# Fitting an antibody to a helical patch on a Rhodoluna protein

A surface that mixes oily and charged side chains asks two things of a binder: cover the hydrophobic groups, and leave the charges with either water or a partner. Our target, an unannotated protein from Rhodoluna (possibly just one domain of it), poses this problem on a mostly helical patch where leucines, valine and isoleucine lie among acidic residues.

Target sequence: MSKPSVLFICVHNAGKSQTAEALMKHLVGDEITVYSAGTGPDEKLAADAVLALAEIGVEVTDQFPKAIDEAILKSVDRVVILGDQAKVESIEGMKAEIETWLIIEPKEMGIQGEQRAAMVRDEILERVEQLAEELLG

The binder is an antibody Fv, with a heavy and a light variable domain.

Starting sequences: VH: QITLKESGPTLVKPTQTLTLTCTVSGFSLRYYDVNWIRQPPGKALEWLGVIRVIRGPLYNAAFMSRLTITKDNSKNQVVLTMNNMDPVDTATYYCARTIGGSTKMVFAYWGQGTLVTVSS VL: DIQMTQSPSSLSASVGDRVTITCKASQDISNELAWYQQKPGKAPKLLIYDASTRFTGVPDRFSGSGYGTDFTFTISSLQPEDIATYFCQQYDSTPLTFGQGTKLEIK

Co-folded model of the target and the binder:
Amino acid sequence: MSKPSVLFICVHNAGKSQTAEALMKHLVGDEITVYSAGTGPDEKLAADAVLALAEIGVEVTDQFPKAIDEAILKSVDRVVILGDQAKVESIEGMKAEIETWLIIEPKEMGIQGEQRAAMVRDEILERVEQLAEELLG
Amino acid sequence: QITLKESGPTLVKPTQTLTLTCTVSGFSLRYYDVNWIRQPPGKALEWLGVIRVIRGPLYNAAFMSRLTITKDNSKNQVVLTMNNMDPVDTATYYCARTIGGSTKMVFAYWGQGTLVTVSS
Amino acid sequence: DIQMTQSPSSLSASVGDRVTITCKASQDISNELAWYQQKPGKAPKLLIYDASTRFTGVPDRFSGSGYGTDFTFTISSLQPEDIATYFCQQYDSTPLTFGQGTKLEIK
Repeated sequence: MSKPSVLFICVHNAGKSQTAEALMKHLVGDEITVYSAGTGPDEKLAADAVLALAEIGVEVTDQFPKAIDEAILKSVDRVVILGDQAKVESIEGMKAEIETWLIIEPKEMGIQGEQRAAMVRDEILERVEQLAEELLG
Repeated sequence: QITLKESGPTLVKPTQTLTLTCTVSGFSLRYYDVNWIRQPPGKALEWLGVIRVIRGPLYNAAFMSRLTITKDNSKNQVVLTMNNMDPVDTATYYCARTIGGSTKMVFAYWGQGTLVTVSS
Repeated sequence: DIQMTQSPSSLSASVGDRVTITCKASQDISNELAWYQQKPGKAPKLLIYDASTRFTGVPDRFSGSGYGTDFTFTISSLQPEDIATYFCQQYDSTPLTFGQGTKLEIK
């Protein structure tokens, strides 16, 4: 069987989608090909997301904000948008339907600082674990 | 500070079932696999198996017919059960955590070890 | 299963000496090899992984090299506290397997 693959998308590809990429790689290594991208990528990774990952021993290496690659979008087995802000239109030849994960917004709950990033990280982890199990089946 | 600690030491009679509990702290079983490894006196280490974050346990085929590894994330405990113990199973048993995620099965963190003696 | 064969089985050297231990895998394991130090009555301590990468806090005198089937572990200047058994471990495939060890003594 060919190796499963997934593309995680958010707006800036600086926090949420980078977190999903890092966590999936941590859990399953190279058993799943993992990409991330943004609809409007930022210049660099979000510092609070990187620190939240480091807190649990997950290093972010060789990851950076980048735009969606159409060849990747067409070829992956799963396409996941994190949040409701990024808009991605389907293109001809895509294997996957576009899915959306609504991720909690701790700011709206009065939660601040490192706690916010950790809560977002942990929700993404739960979703990533479920997806990894589905893909490796 | 990452720590692992095995229960024991334990004296078991031949044919009895061994149960060992590894209690962890400083990391969560939510994020990391835990392995069991044993060392017979004066001999090389033997890998027994791993309980993974996802996909459950994976066992060394030499032991899998009598070996069960389970965990309880909320209690920070990993439990090894080995049926039908024999004097050749006398060893120091270790639980160990990998350096990183599941792809690099290199053991950076070890418990102190627990002696299991199997004799009449 | 992948067999790991170490040489020598024991070694005696003086403080300050360069010490070399080898490990041979029965099949290609690329760079997926680790080296451990174990003192009597203690758990193993990770020194080297990925054949040549020192684990955090490991002194510079410990090094490793190799790829494929032949691997070398070196202590550049032996210290009194380095008395231990040293062994390799492959993690290319399960079951994970360990070398039988090299006992290092100080003259």

Numbering runs sequentially along each chain, without an antibody scheme. All structures and binding outcomes here come from computation, not measurement. Each mutant is built on and compared with the best design so far, called the working design. The starting design has no reliable pose on the target, so its contacts are unknown.

## 1. Heavy Thr103Leu

This change swaps a small, polar threonine in CDR-H3, the third heavy-chain binding loop, for leucine. In the prediction, it appears detrimental to binding. The pose stays uncertain, so no contact explains the loss, and threonine remains.

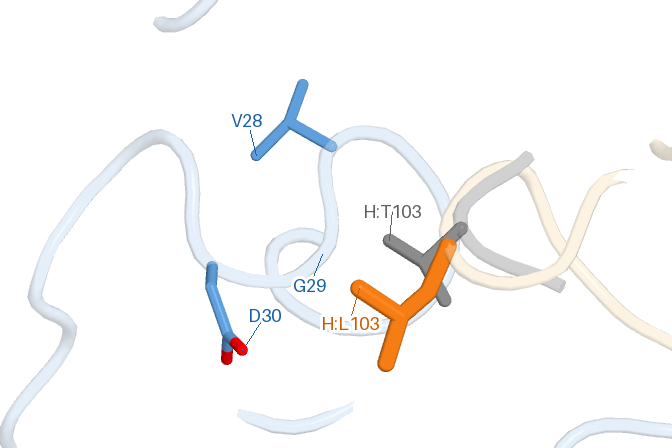
Heavy Thr103Leu, with the old side chain in gray, the new in orange, and target Val28, Gly29 and Asp30 in blue. The close-ups each come from a single predicted structure, whose polar contacts are dashed; only those that persist from model to model count as bonds in the text.

## 2. Heavy Arg55Gly

Here CDR-H2 gives up a long, positive side chain. The Arg55Gly mutant is expected to bind more weakly than the working design. No dependable pose emerges, though losing a positive charge could matter against an acidic target.

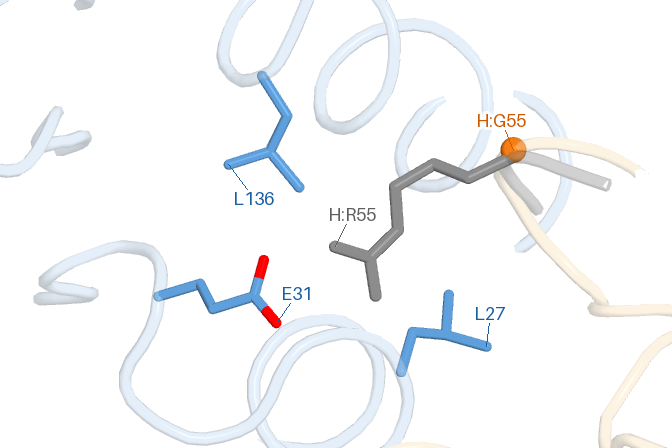
Heavy Arg55Gly with target Leu27, Glu31 and Leu136.

## 3. Heavy Gly101Tyr

An aromatic ring replaces a glycine in CDR-H3. From what the model says, Gly101Tyr likely diminishes binding. Contacts remain unresolved, but the loop may need glycine's small size or backbone freedom.

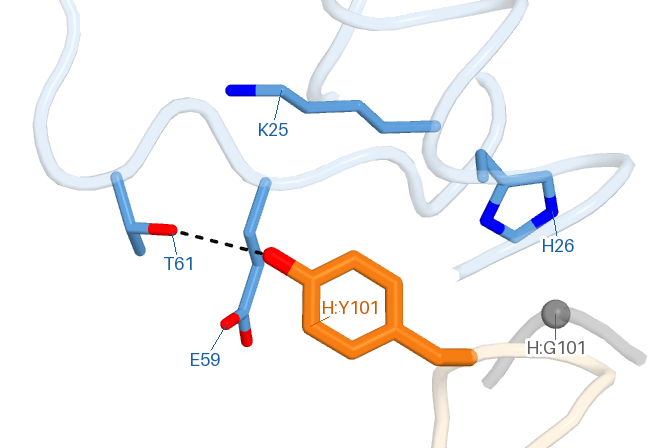
Heavy Gly101Tyr with target Lys25, His26, Glu59 and Thr61.

## 4. Heavy Tyr31Arg

In CDR-H1, a tyrosine becomes a flexible, charged arginine. The predicted effect on binding is a probable impairment. With no trustworthy pose, we can infer only that extra positive charge does not help everywhere.

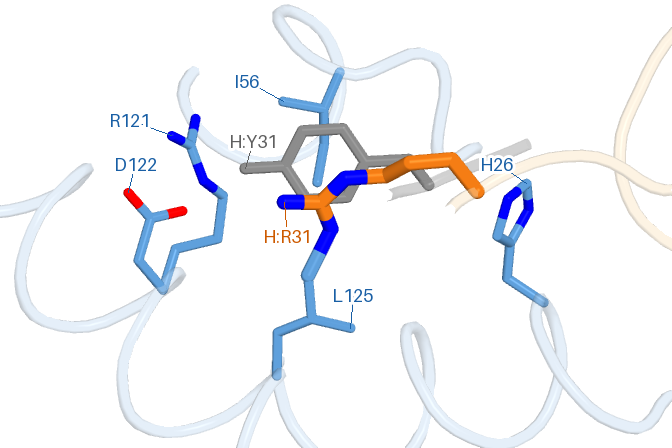
Heavy Tyr31Arg with target His26, Ile56, Arg121, Asp122 and Leu125.

## 5. Heavy Ser102Glu

Glutamate brings length and negative charge to a serine position in CDR-H3. The computed binding outlook is likely negative. Bulk or charge could be responsible, but the antibody's placement is too uncertain to tell.

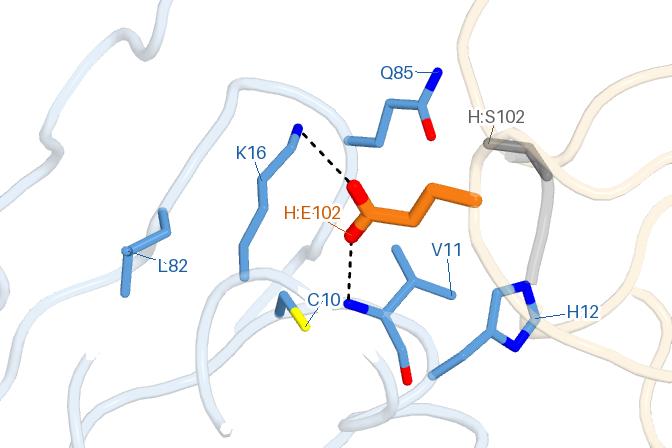
Heavy Ser102Glu, with the old binder laid onto the new pose, beside target Cys10, Val11, His12 and Lys16.

## 6. Heavy Tyr32Leu

Another CDR-H1 tyrosine becomes leucine, which is hydrophobic but lacks the ring and hydroxyl. By prediction, Tyr32Leu is likely a setback. The pose is unsettled, though the result suggests that oiliness alone is not enough here.

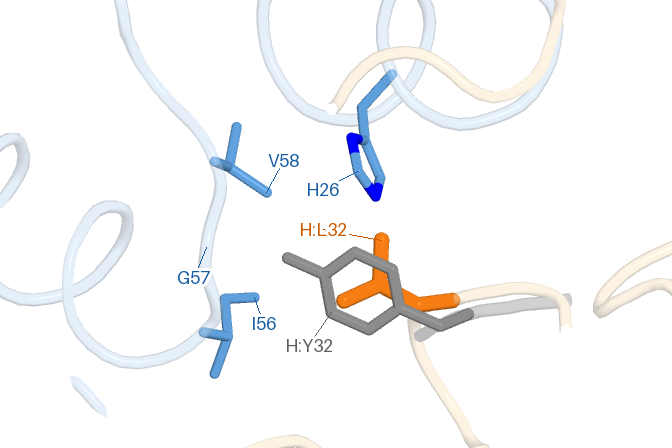
Heavy Tyr32Leu with target His26, Ile56, Gly57 and Val58.

## 7. Heavy Tyr32Ala

Alanine trims the same side chain to a methyl group. This appears harmful to modelled binding. There are no reliable contacts to inspect, but the tyrosine does not seem to be simply in the way.

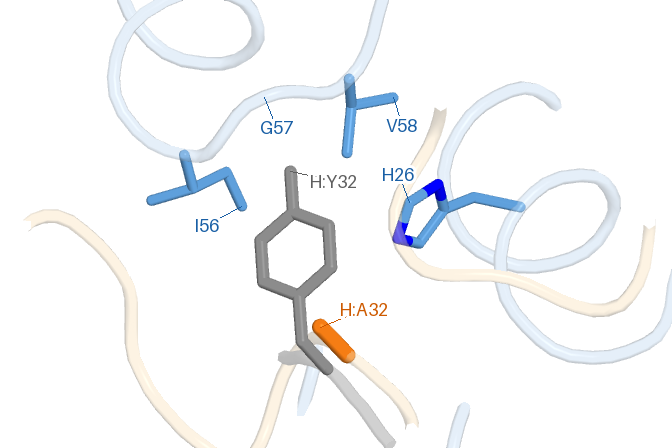
Heavy Tyr32Ala with target His26, Ile56, Gly57 and Val58.

## 8. Heavy Tyr32Val

Valine puts a compact, branched group at this position. The mutant is predicted to bind less well than the working design, again without a clear pose. Leucine, alanine and valine all lack a broad, flat surface and a side-chain hydrogen-bond donor, and either might matter.

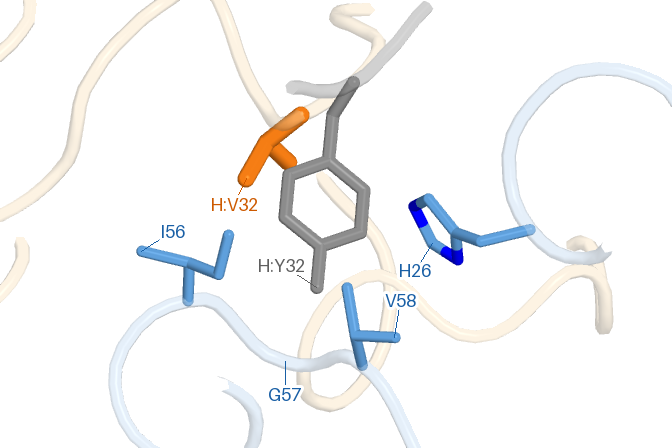
Heavy Tyr32Val with target His26, Ile56, Gly57 and Val58.

## 9. Heavy Gly100Ile

A CDR-H3 glycine becomes isoleucine. The model indicates that Gly100Ile likely reduces binding. The interface remains undefined, although branching so near the backbone could restrict the loop's shape.

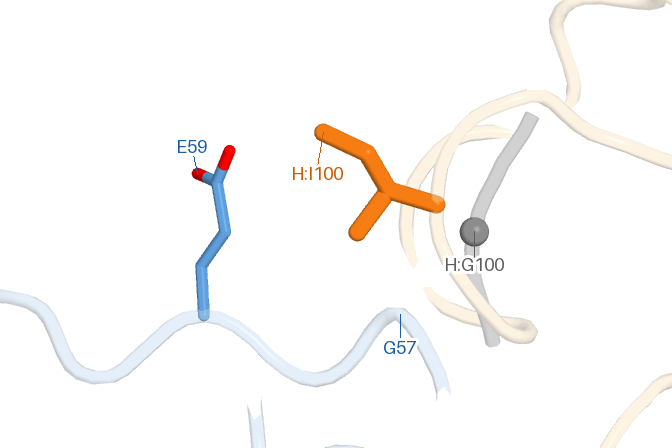
Heavy Gly100Ile with target Gly57 and Glu59.

## 10. Heavy Tyr31His

Histidine gives this CDR-H1 position a smaller, more polar ring. Against the target, the calculation points to a probable impairment. No firm contacts account for it, and the starting sequence is still the working design.

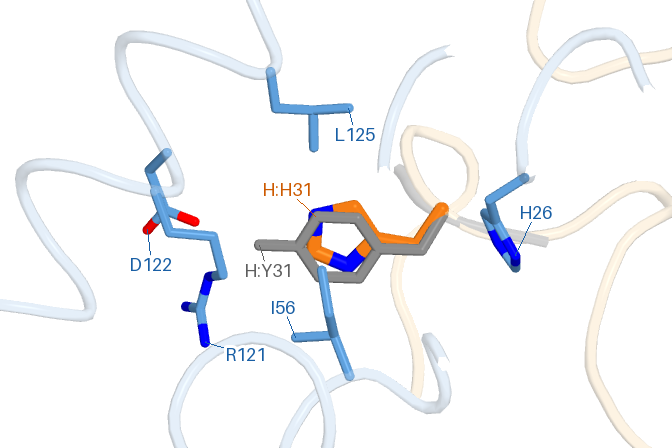
Heavy Tyr31His with target His26, Ile56, Arg121, Asp122 and Leu125.

## 11. Heavy Ser102Gly

This change removes the side chain of the CDR-H3 serine, whose contacts are unknown. The predicted binding outlook is likely positive.

The antibody now has a well-defined pose, in which heavy Gly102 and target His26 share a backbone-to-backbone hydrogen bond. Glycine may let the loop bend or approach in a way that serine and glutamate hinder. Ser102Gly joins the working design.

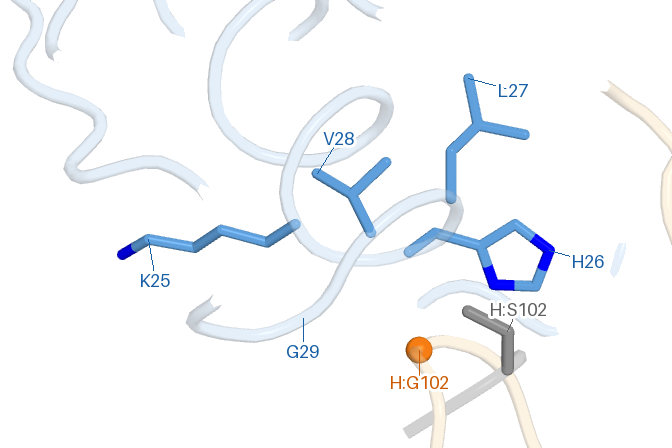
Heavy Ser102Gly with target Lys25, His26, Leu27, Val28 and Gly29.

## 12. Heavy Ile54Val

Heavy Ile54, in CDR-H2, rests against target Glu129 and Glu133, and valine shortens it by one carbon. Ile54Val is likely a large improvement in predicted binding.

The valine still meets target Glu133 and now nestles against Leu27, Val28 and Ala132. Heavy Val53 gains contact with target Glu129, while heavy Arg30 loses its salt bridge to that glutamate. The smaller side chain plausibly lets the loop settle onto hydrophobic surface, outweighing the lost charge pair. The change is carried forward.

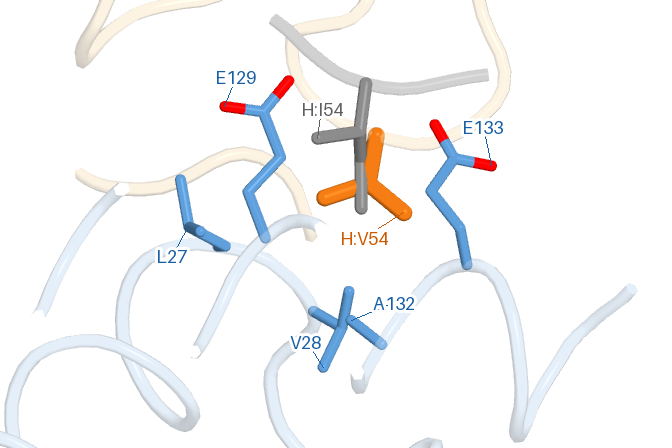
Heavy Ile54Val with target Leu27, Val28, Glu129, Ala132 and Glu133.

## 13. Heavy Arg30Leu

Leucine replaces a CDR-H1 arginine that only grazes target Leu125. The change appears strongly detrimental to computed binding.

The leucine brushes target Leu125 and Glu129, and such faint contacts do not explain so large a drop. Arginine's charge may help near this acidic helix even without a salt bridge. The working design keeps it.

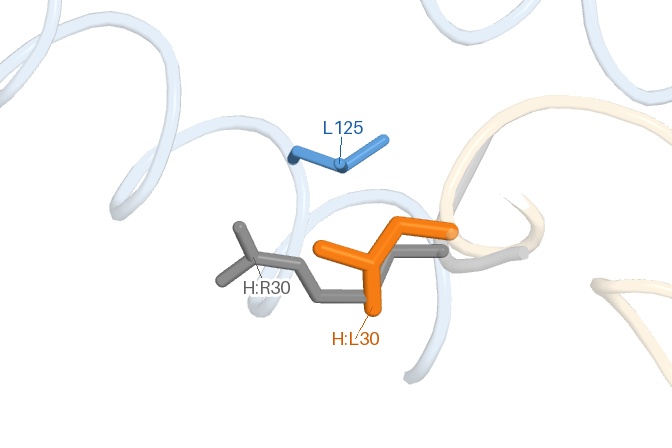
Heavy Arg30Leu with target Leu125.

## 14. Heavy Gly101His

Heavy Gly101, in light contact with target His26, becomes histidine. This mutant is expected to show weaker binding than the working design.

The histidine finds no lasting partner, and heavy Gly102 loses its backbone hydrogen bond to target His26. Together with Gly101Tyr, this suggests that a bulky side chain here disturbs CDR-H3. Glycine stays.

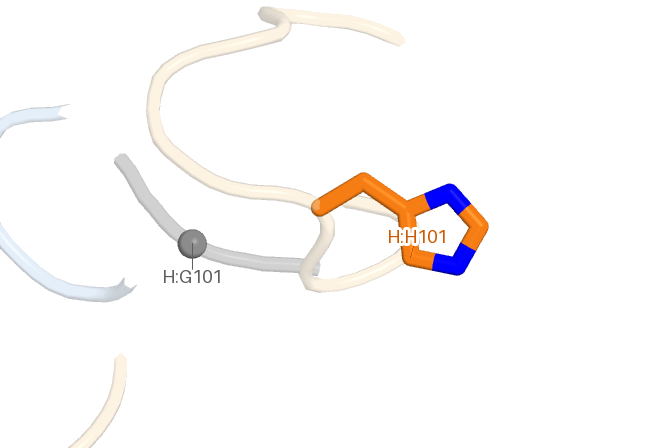
Heavy Gly101His, with the old binder laid onto the new pose and no target residue close enough to draw.

## 15. Heavy Tyr32Trp

Heavy Tyr32 lies against target His26 and Ile56 and hydrogen-bonds to the backbone of Ile56 and Gly57. Tryptophan substitutes a larger, double ring. According to the model, Tyr32Trp likely enhances binding.

The tryptophan covers target His26 and Gly57 and keeps a hydrogen bond to the Ile56 backbone. Heavy Arg30 also regains its salt bridge with target Glu129. A broad ring with a hydrogen-bond donor may supply what leucine, alanine and valine cannot, though the restored bridge could contribute too. The change is kept.

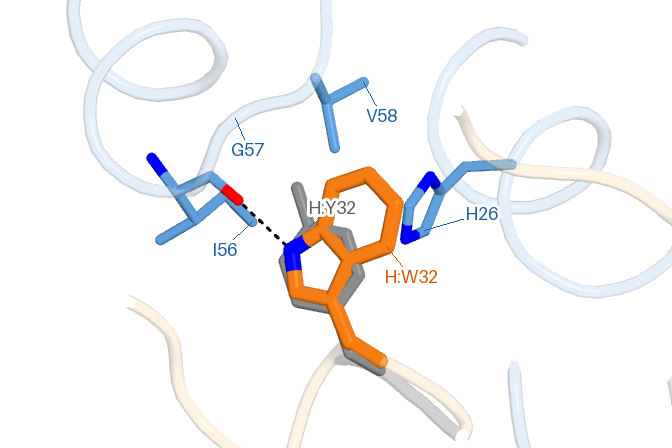
Heavy Tyr32Trp with target His26, Ile56, Gly57 and Val58.

## 16. Heavy Tyr31Asn

Heavy Tyr31 sits against target Ile56 and Leu125, hydrogen-bonds to Asp122, and bonds through its own backbone to His26. Asparagine is much shorter and has no ring. For predicted binding, Tyr31Asn is likely a major setback.

The model can no longer place the antibody reliably. Tyrosine probably combines a packing surface with the reach to target Asp122 in a way that asparagine, histidine and arginine do not reproduce. It stays.

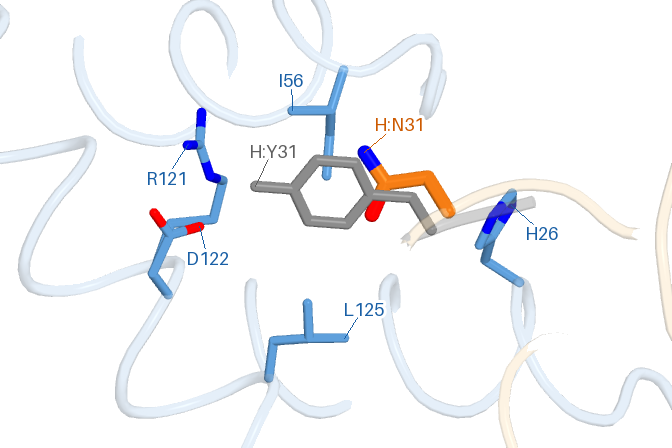
Heavy Tyr31Asn, laid onto the earlier design's pose, with target His26, Ile56, Arg121, Asp122 and Leu125.

## What this target wants from a binder

The best design overall carries heavy Ser102Gly, Ile54Val and Tyr32Trp. It is predicted to bind far better than the start, with a confidently modelled interface.

Final sequences: VH: QITLKESGPTLVKPTQTLTLTCTVSGFSLRYWDVNWIRQPPGKALEWLGVIRVVRGPLYNAAFMSRLTITKDNSKNQVVLTMNNMDPVDTATYYCARTIGGGTKMVFAYWGQGTLVTVSS VL: DIQMTQSPSSLSASVGDRVTITCKASQDISNELAWYQQKPGKAPKLLIYDASTRFTGVPDRFSGSGYGTDFTFTISSLQPEDIATYFCQQYDSTPLTFGQGTKLEIK

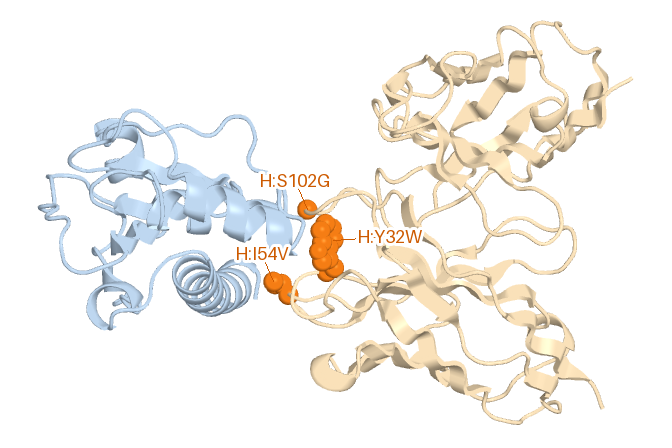
The final complex, with the target in pale blue, the binder in pale orange, and side chains that differ from the start as orange spheres.

The predictions favor an interface carried by the three heavy-chain loops. In CDR-H1, they prefer aromatic residues that both pack and hydrogen-bond: heavy Tyr31 against target Ile56, Leu125 and Asp122, and heavy Trp32 against target His26, Ile56 and Gly57. In CDR-H2, compact heavy Val53 and Val54 cover the area around target Leu27, with valine much preferred to isoleucine at heavy position 54. Heavy Val53 is never varied.

Positive side chains are favored where they meet the acids, with heavy Arg30 pairing with target Glu129 and heavy Arg55 with target Glu31. The latter arginine also leans on target Leu136 and hydrogen-bonds through its backbone to Glu133. In CDR-H3, the predictions favor glycines at heavy positions 100 to 102, the last bonding to the target His26 backbone, followed by heavy Thr103 against target Glu31.

The changes to avoid, on these predictions, are adding bulk to that stretch of CDR-H3, removing either arginine's charge, and trading the CDR-H1 aromatics for smaller or nonaromatic side chains.